Tuning a helical minibinder against arsenate reductase

The starting design was a 68-residue helical minibinder resting against the arsenate reductase ArsC from Desulfoferrobacter suflitae. Its fourth helix lay across a largely hydrophobic patch of the target's strands and loops, with one end reaching a cluster of acidic residues. Its third helix met a neighboring loop. All structures and outcomes described here were computed, with each design judged at its predicted interface, and none was measured.

Target sequence: MEKLKILFLCTGNSCRSQMAEGWTRHLKTDLIEPYSAGVEPHGIDPRAVKAMAEVGIDISQHRSKDVSEVEQIDFDYVVTVCDRAHESCPFFPAKTKVMHVGFDDPPRLAAGSSSEEEIMAHYRRVRDEIRTFVEKLPSVLSDE

Starting binder sequence: DRFMRAFEKLKEFVNNNPEIVEKGYYKEILKEAKKIAKEFGLSEPEFPLLVFGILQYMRAWRKRKAAQ

Here is the predicted structure of the unmutated complex.
């Protein structure tokens, strides 16, 4: 059976969507072919790389990329990994379904933090929340 | 539906600017999408979806033209 192609989509493709891609490749490689992209990429977040490395997942070779670099792929699902999602929006290749999942933004949470330890705690919490979501893939996508 | 109206307006832009569609000028598409997203008050998760959707529309357009 062919793997499901899932795009994790956010604005910057620096942290949350990269973590989601990394977790999905690690935990669901038999079922899912994961991708990630943004609309205004500005490089992978080194703290996201560090947080994932702490749990044995190497995303250091991932690139922050815009959606035009993956537009040729026929995705089964697009999952927005941004702040709180709205109800489903119509999507314009007919077979692609859209799901919205909200995660806090680690750089935003870390603003005003006074130490690297405090900053990384935000990244680790969101990393682990994303793992919990990925563990529910792909079945959570079919809960229509 | 604000998202659907925004998407229709962005489709009008690409239909009226075929050179942008044919050349794949992402920055021009992004610039117009930002303007339209602000005009219609789209939320943070809706903006990336608007951009992804218009790229899929443009891909379909390019495929039809290439088949001629």
């Amino acid at each position: 059976m062919e793997k499901l192609k899932i795009l994790f989509l956010c604005t910057g493709n620096s942290c949350r969507s990269q973590m989601a891609e990394g977790w999905t490749r690690h935990l669901k490689t038999d079922l899912i072919e994961p991708y990630s992209a943004g609309v205004e990429p500005h490089g992978i977040d080194p703290r996201a790389v560090k947080a994932m490395a702490e749990v044995g997942i190497d995303i250091s070779q991932h690139r922050s990329k815009d959606v035009s670099e993956v537009e040729q792929i026929d995705f089964d699902y697009v999952v927005t990994v941004c702040d709180r999602a709205h109800e489903s929006c119509p999507f314009f290749p007919a077979k692609t379904k859209v799901m919205h999942v909200g995660f806090d933004d680690p750089p935003r949470l870390a603003a005003g933090s006074s130490s690297e330890e405090e900053i990384m705690a935000h990244y680790r919490r969101v990393r682990d929340e994303i793992r919990t979501f990925v563990e529910k893939l792909p079945s959570v996508l079919s809960d229509e | 539906d604000r998202f659907m109206r925004a998407f229709e307006k962005l489709k009008e832009f690409v239909n009226n600017n075929p050179e942008i569609v044919e050349k794949g000028y992402y920055k021009e598409i992004l610039k117009e999408a930002k303007k339209i997203a602000k005009e219609f008050g789209l939320s943070e998760p809706e903006f990336p979806l608007l951009v992804f959707g218009i790229l899929q529309y443009m891909r379909a357009w390019r495929k039809r033209k290439a088949a001629q």

The first mutant combined Y to R at position 26, G to E at position 53 and R to K at position 62. The binder's Y26 had hydrogen-bonded to the backbone of the target's V39 and lain against V39, D66, V67 and S68. G53 had no steady partner, and R62 formed a salt bridge with the target's E71. The mutant ranked lower than the start, which remained the running best. It had no reliably predicted placement, so neither its contacts nor the responsible mutation could be identified.

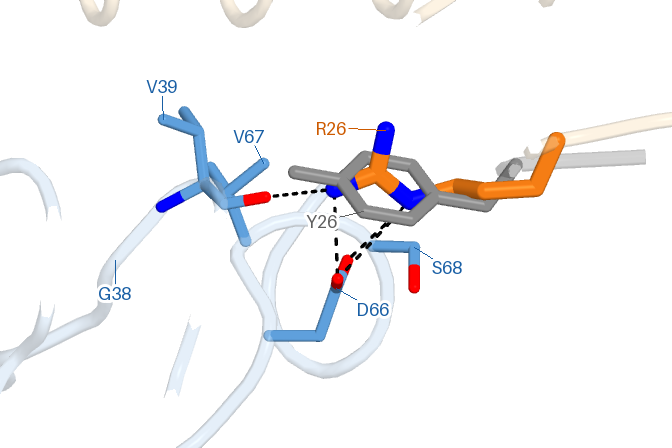
Y to R at position 26 near the target's V39, D66, V67 and S68, with the old side chain in gray, the new one in orange and target residues in blue. The close-ups each come from a single predicted structure, whose polar contacts are dashed; the description keeps to bonds found in a majority of the models.

Next came P to Y at position 48, in the fourth helix, where proline touched the target's L9 and C10. Predicted binding was stronger, and this became the running best. Tyrosine kept those neighbors, reached the target's T11, V39, T80 and C82, and hydrogen-bonded to both the backbone and side chain of T11. The larger residue probably filled space that proline had left empty.

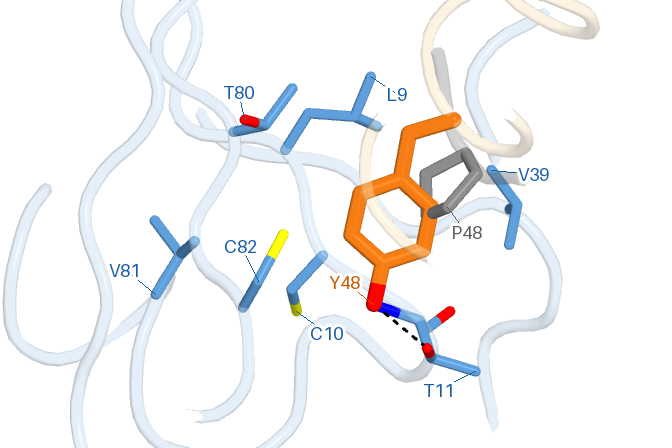
P to Y at position 48, with the target's L9, C10, T11, V39, T80 and C82.

The mutation R to A at position 62 addressed the arginine paired with the target's E71. The calculation disfavored it. Alanine made no lasting contact, and although the binder's R59 picked up a salt bridge to E71, that apparently did not replace a dedicated positive charge at the acidic edge.

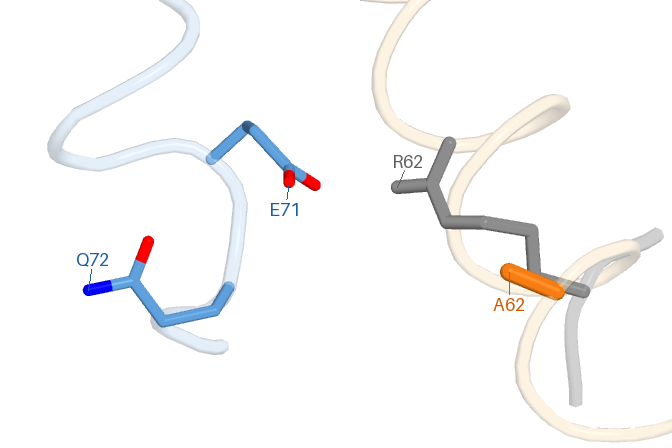
R to A at position 62, beside the target's E71 and Q72.

Another mutant carried L to V at position 30, E to D at position 44 and Q to R at position 56. In the running best, L30 touched the target's V39 and E40, E44 hydrogen-bonded to the backbone of its D83, and Q56 grazed its E71. Predicted binding was weaker. The new arginine bonded to the backbones of the target's E71 and I73 and paired with D74, but valine lost E40 and aspartate had no steady partner. Shortening those side chains may have outweighed the new bonds, though the effects could not be separated.

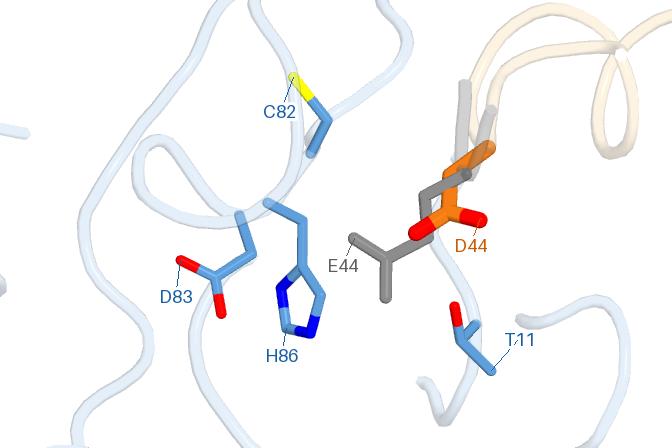
E to D at position 44, with the target's T11, C82, D83 and H86.

With P to V at position 45, the residue replaced was a proline nestled against the target's C82, H86 and H100. Predicted binding was essentially unchanged, and the proline stayed. Valine kept only H100, while the binder's E44 gained a hydrogen bond to the target's T11, so small losses and gains may have canceled.

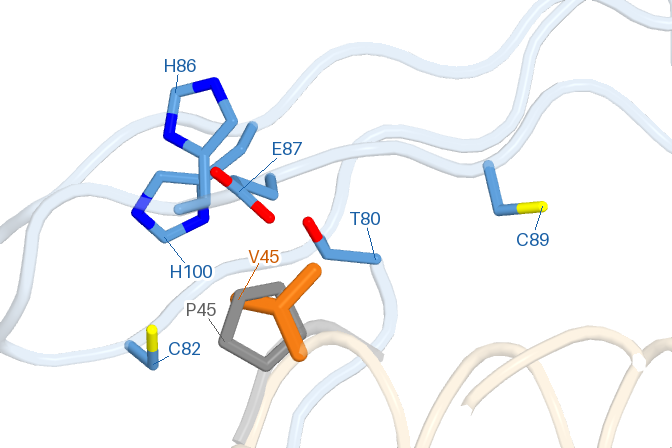
P to V at position 45, near the target's C82, H86 and H100.

Then Y to K at position 26, G to Y at position 53 and L to E at position 55 were tried together. Y26 held the target's V39 backbone and touched D66 and S68, G53 brushed its F92, and L55 covered its V67 and S68. This mutant ranked far lower. Lysine barely reached D66, the new tyrosine only skimmed the target's T96 and V98, and glutamate left V67 and sat near the like charge of D66. The lost aromatic contact and the charge repulsion were both plausible causes.

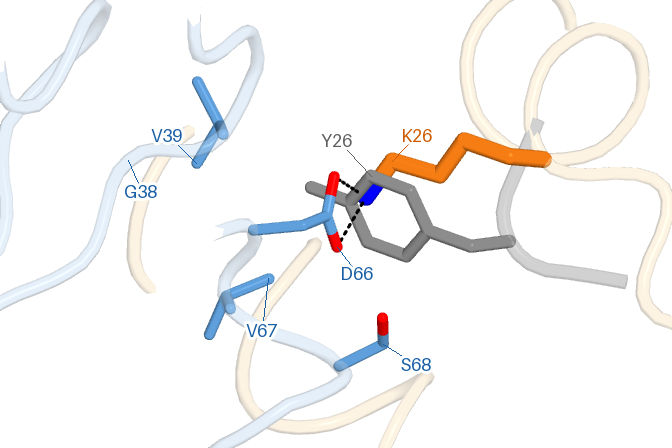
Y to K at position 26, with the target's V39, D66, V67 and S68.

At the start of the fourth helix, E to Q at position 46 replaced a glutamate that only lightly touched the target's C89 and P90. The calculation favored it, making it the running best. Glutamine merely grazed the target's E87, and the binder's F3 gained contact with P90. Removing a negative charge near an acidic surface may have helped, but the direct contacts explained little.

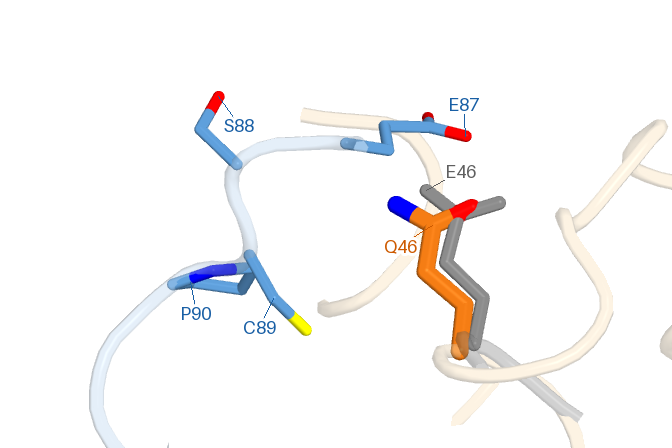
E to Q at position 46, near the target's E87, C89 and P90.

The following mutant joined E to K at position 44, L to R at position 55 and R to E at position 62. The old residues contacted the target's C82, its V67 and S68, and its E71, respectively. Predicted binding was much weaker, and the complex could not be modelled with confidence. Putting a charge on a hydrophobic contact and an acid opposite E71 could each have hurt, but neither was tested alone.

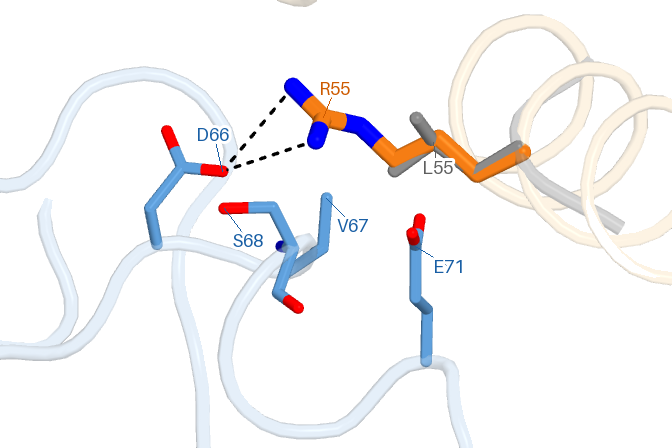
L to R at position 55, with the target's D66, V67, S68 and E71.

On its own, Y to W at position 26 swapped the ring that lay on the target's V39, D66 and S68 and bonded to the V39 backbone. This was expected to reduce affinity sharply. Tryptophan hydrogen-bonded to D66 and still touched S68, but it lost V39 altogether, as did the binder's L30. Aromatic character was evidently not enough; the site seemed to need tyrosine's shape and the placement of its hydroxyl.

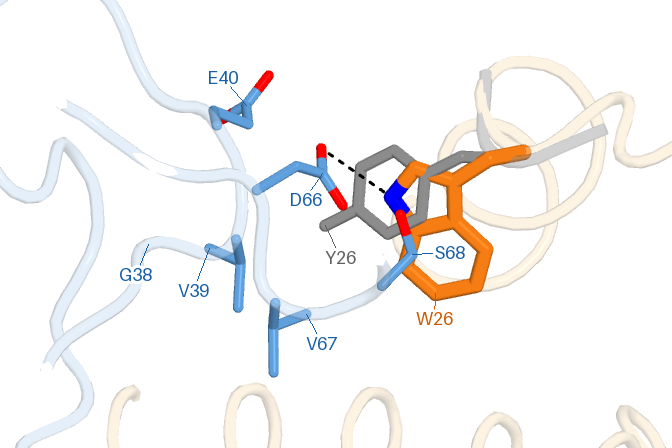
Y to W at position 26, among the target's V39, E40, D66 and S68.

The charge reversal E to R at position 44 altered a residue leaning on the target's C82. The mutant ranked about level with the running best and was not kept. Arginine left C82 and came near the target's positively charged R108 at no clear cost, suggesting a tolerant position.

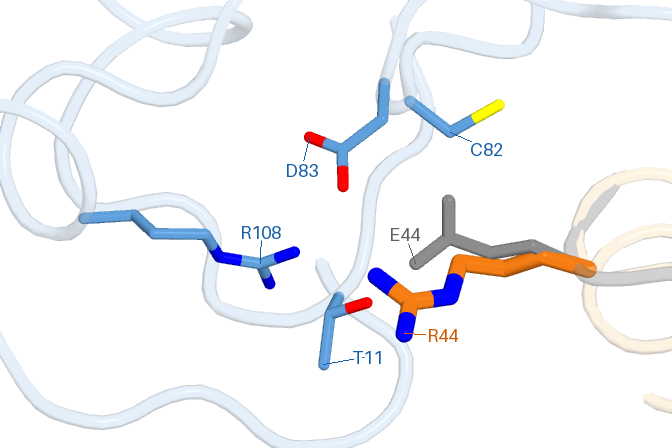
E to R at position 44, with the target's C82, D83 and R108.

In the mutant with L to Q at position 49, the original leucine had been surrounded by the target's T80, C89, F92, V98 and H100. Predicted binding was greatly reduced. Glutamine found a hydrogen bond to the target's P90 backbone and kept F92 and V98, but lost the rest, and the binder's F52 came off F92. A polar amide was probably a poor trade for leucine in such greasy surroundings.

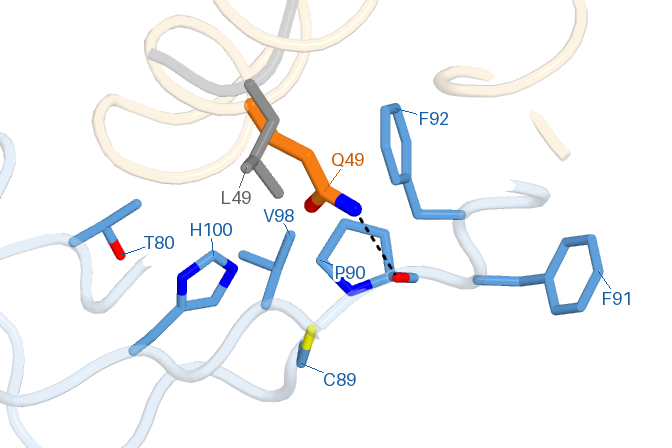
L to Q at position 49, among the target's T80, C89, P90, F92, V98 and H100.

Next, G to T at position 53 added a side chain where glycine had scarcely met the target's F92. The mutant ranked lower. Threonine did settle against F92, so the contacts alone did not explain the drop. Crowding was one possibility, consistent with the earlier combinations that put larger residues here.

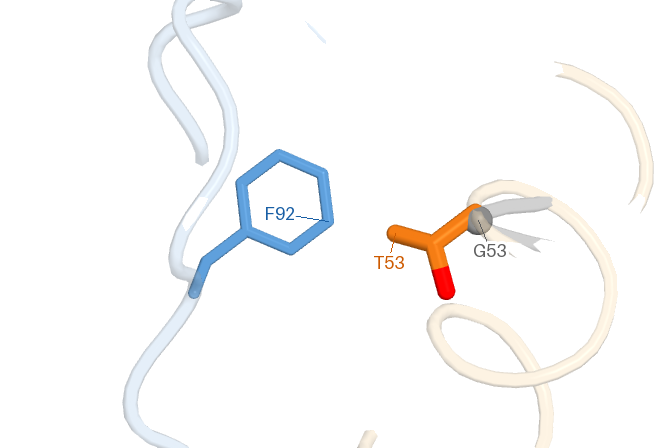
G to T at position 53, next to the target's F92.

The mutation Q to E at position 56 replaced a glutamine that now hydrogen-bonded to the backbone of the target's E71. It was strongly disfavored by the calculation. Glutamate held no steady contact, and the binder's F3 lost the target's P90. Though nearly the same shape as glutamine, glutamate cannot donate a hydrogen bond to a backbone carbonyl, and the nearby acids probably repelled it.

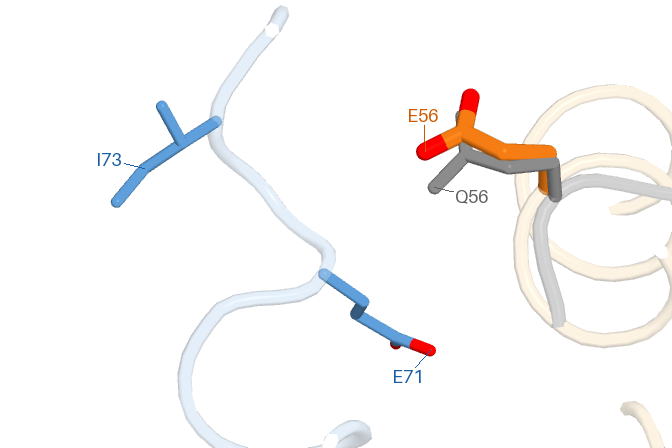
Q to E at position 56, beside the target's E71 and I73.

For F to L at position 47, the outgoing phenylalanine rested on the target's V39. Predicted binding barely moved, and phenylalanine was retained. Leucine lost that contact while the binder's V51 gained one with the target's V67, suggesting that the ring contributed little or was easily compensated.

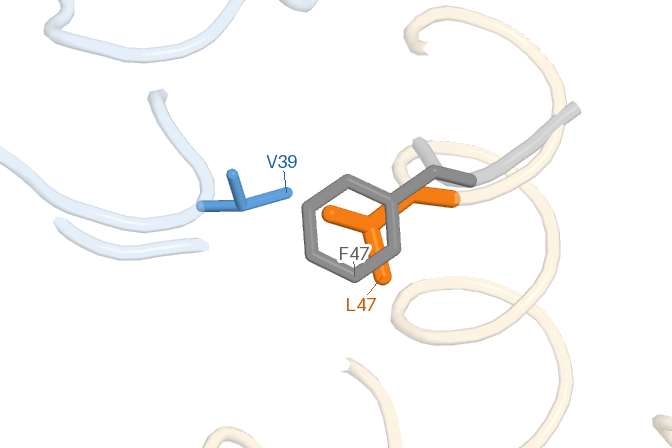
F to L at position 47, near the target's V39.

A further mutant brought together D to P at position 1, Y to L at position 48 and L to F at position 55. D1 barely met the target's P90, Y48 touched its L9, C10, V39 and T80 and bonded to T11, and L55 lay on V67 and S68. The combination was expected to enhance affinity and became the running best. Proline had no steady contact, leucine kept all of tyrosine's partners except T11, and phenylalanine covered V67 and S68. The binder's E44 took up a hydrogen bond to T11, and its V51 reached V67. No single mutation could be credited, but tyrosine's hydrogen bonds appeared dispensable in this setting.

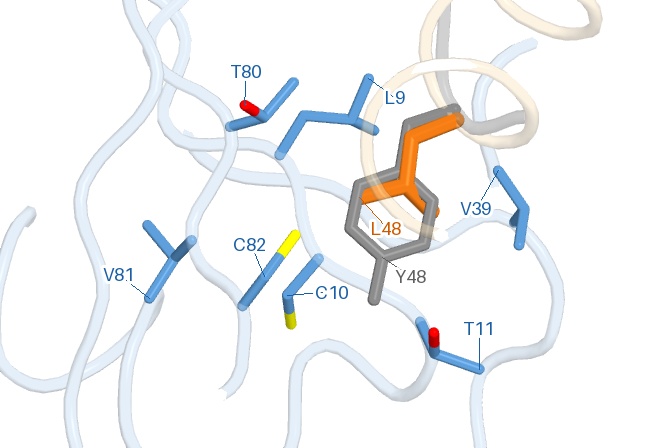
Y to L at position 48, with the target's L9, C10, T11, V39 and T80.

In the third helix, K to P at position 34 replaced a lysine that lay against the target's E40 and formed a salt bridge with it. Predicted binding fell steeply. Proline made no steady contact, the binder's Y26 lost its hold on the target's V39, and its F7 left P93. Besides removing the charge pair, proline probably distorted the helix that positioned Y26.

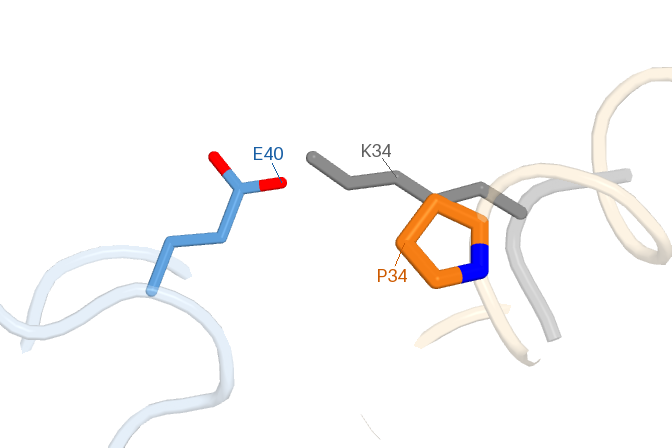
K to P at position 34, opposite the target's E40.

The mutation R to M at position 62 returned to the arginine paired with the target's E71. The calculation disfavored this mutant. Methionine, long but uncharged, found no steady partner. Together with the alanine result, this suggested that length could not substitute for the salt bridge.

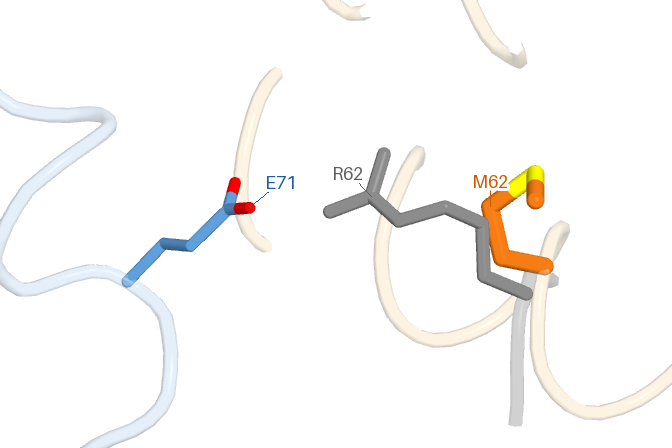
R to M at position 62, beside the target's E71.

The best design overall carried D to P at position 1, E to Q at position 46, P to L at position 48 (by way of tyrosine) and L to F at position 55. It ranked far higher than the start, with a confidently predicted interface in which the first helix also contributed, laying F3, M4 and F7 against the target's P90, F91 and P93.

Final binder sequence: PRFMRAFEKLKEFVNNNPEIVEKGYYKEILKEAKKIAKEFGLSEPQFLLLVFGIFQYMRAWRKRKAAQ

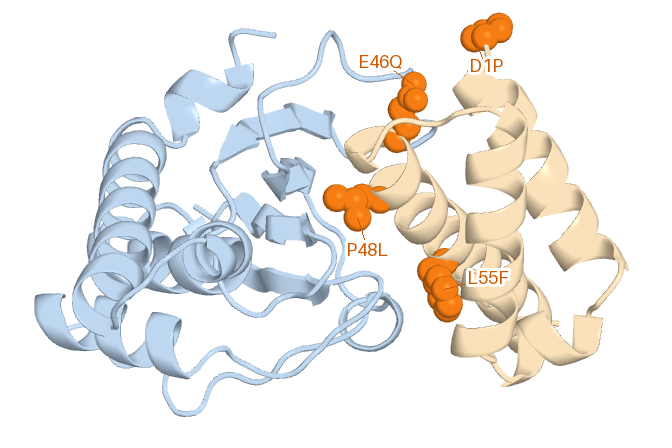
The whole final complex, with the target in pale blue, the binder in pale orange and side chains that differ from the start as orange spheres.

For this target, the predictions favored a hydrophobic face on the binder's fourth helix: leucine or tyrosine at 48 over the target's L9, C10, V39 and T80, leucine at 49 against V98 and H100, and leucine or phenylalanine at 55 on V67. Phenylalanine at 52, never varied, covered the target's L7, F75, V78 and F92. Around that face, they favored tyrosine at 26 for the V39 backbone, lysine at 34 opposite E40, glutamine at 46 and 56, and arginine at 62 for E71, with the untested R59 pairing with D74. Positions 44, 45 and 47 tolerated the single mutations tried. The changes to avoid, by these predictions, were a polar side chain at 49, tryptophan at 26, added bulk at 53, proline within the third helix, and a negative charge at 56 or a lost positive charge at 62 beside the target's acidic edge.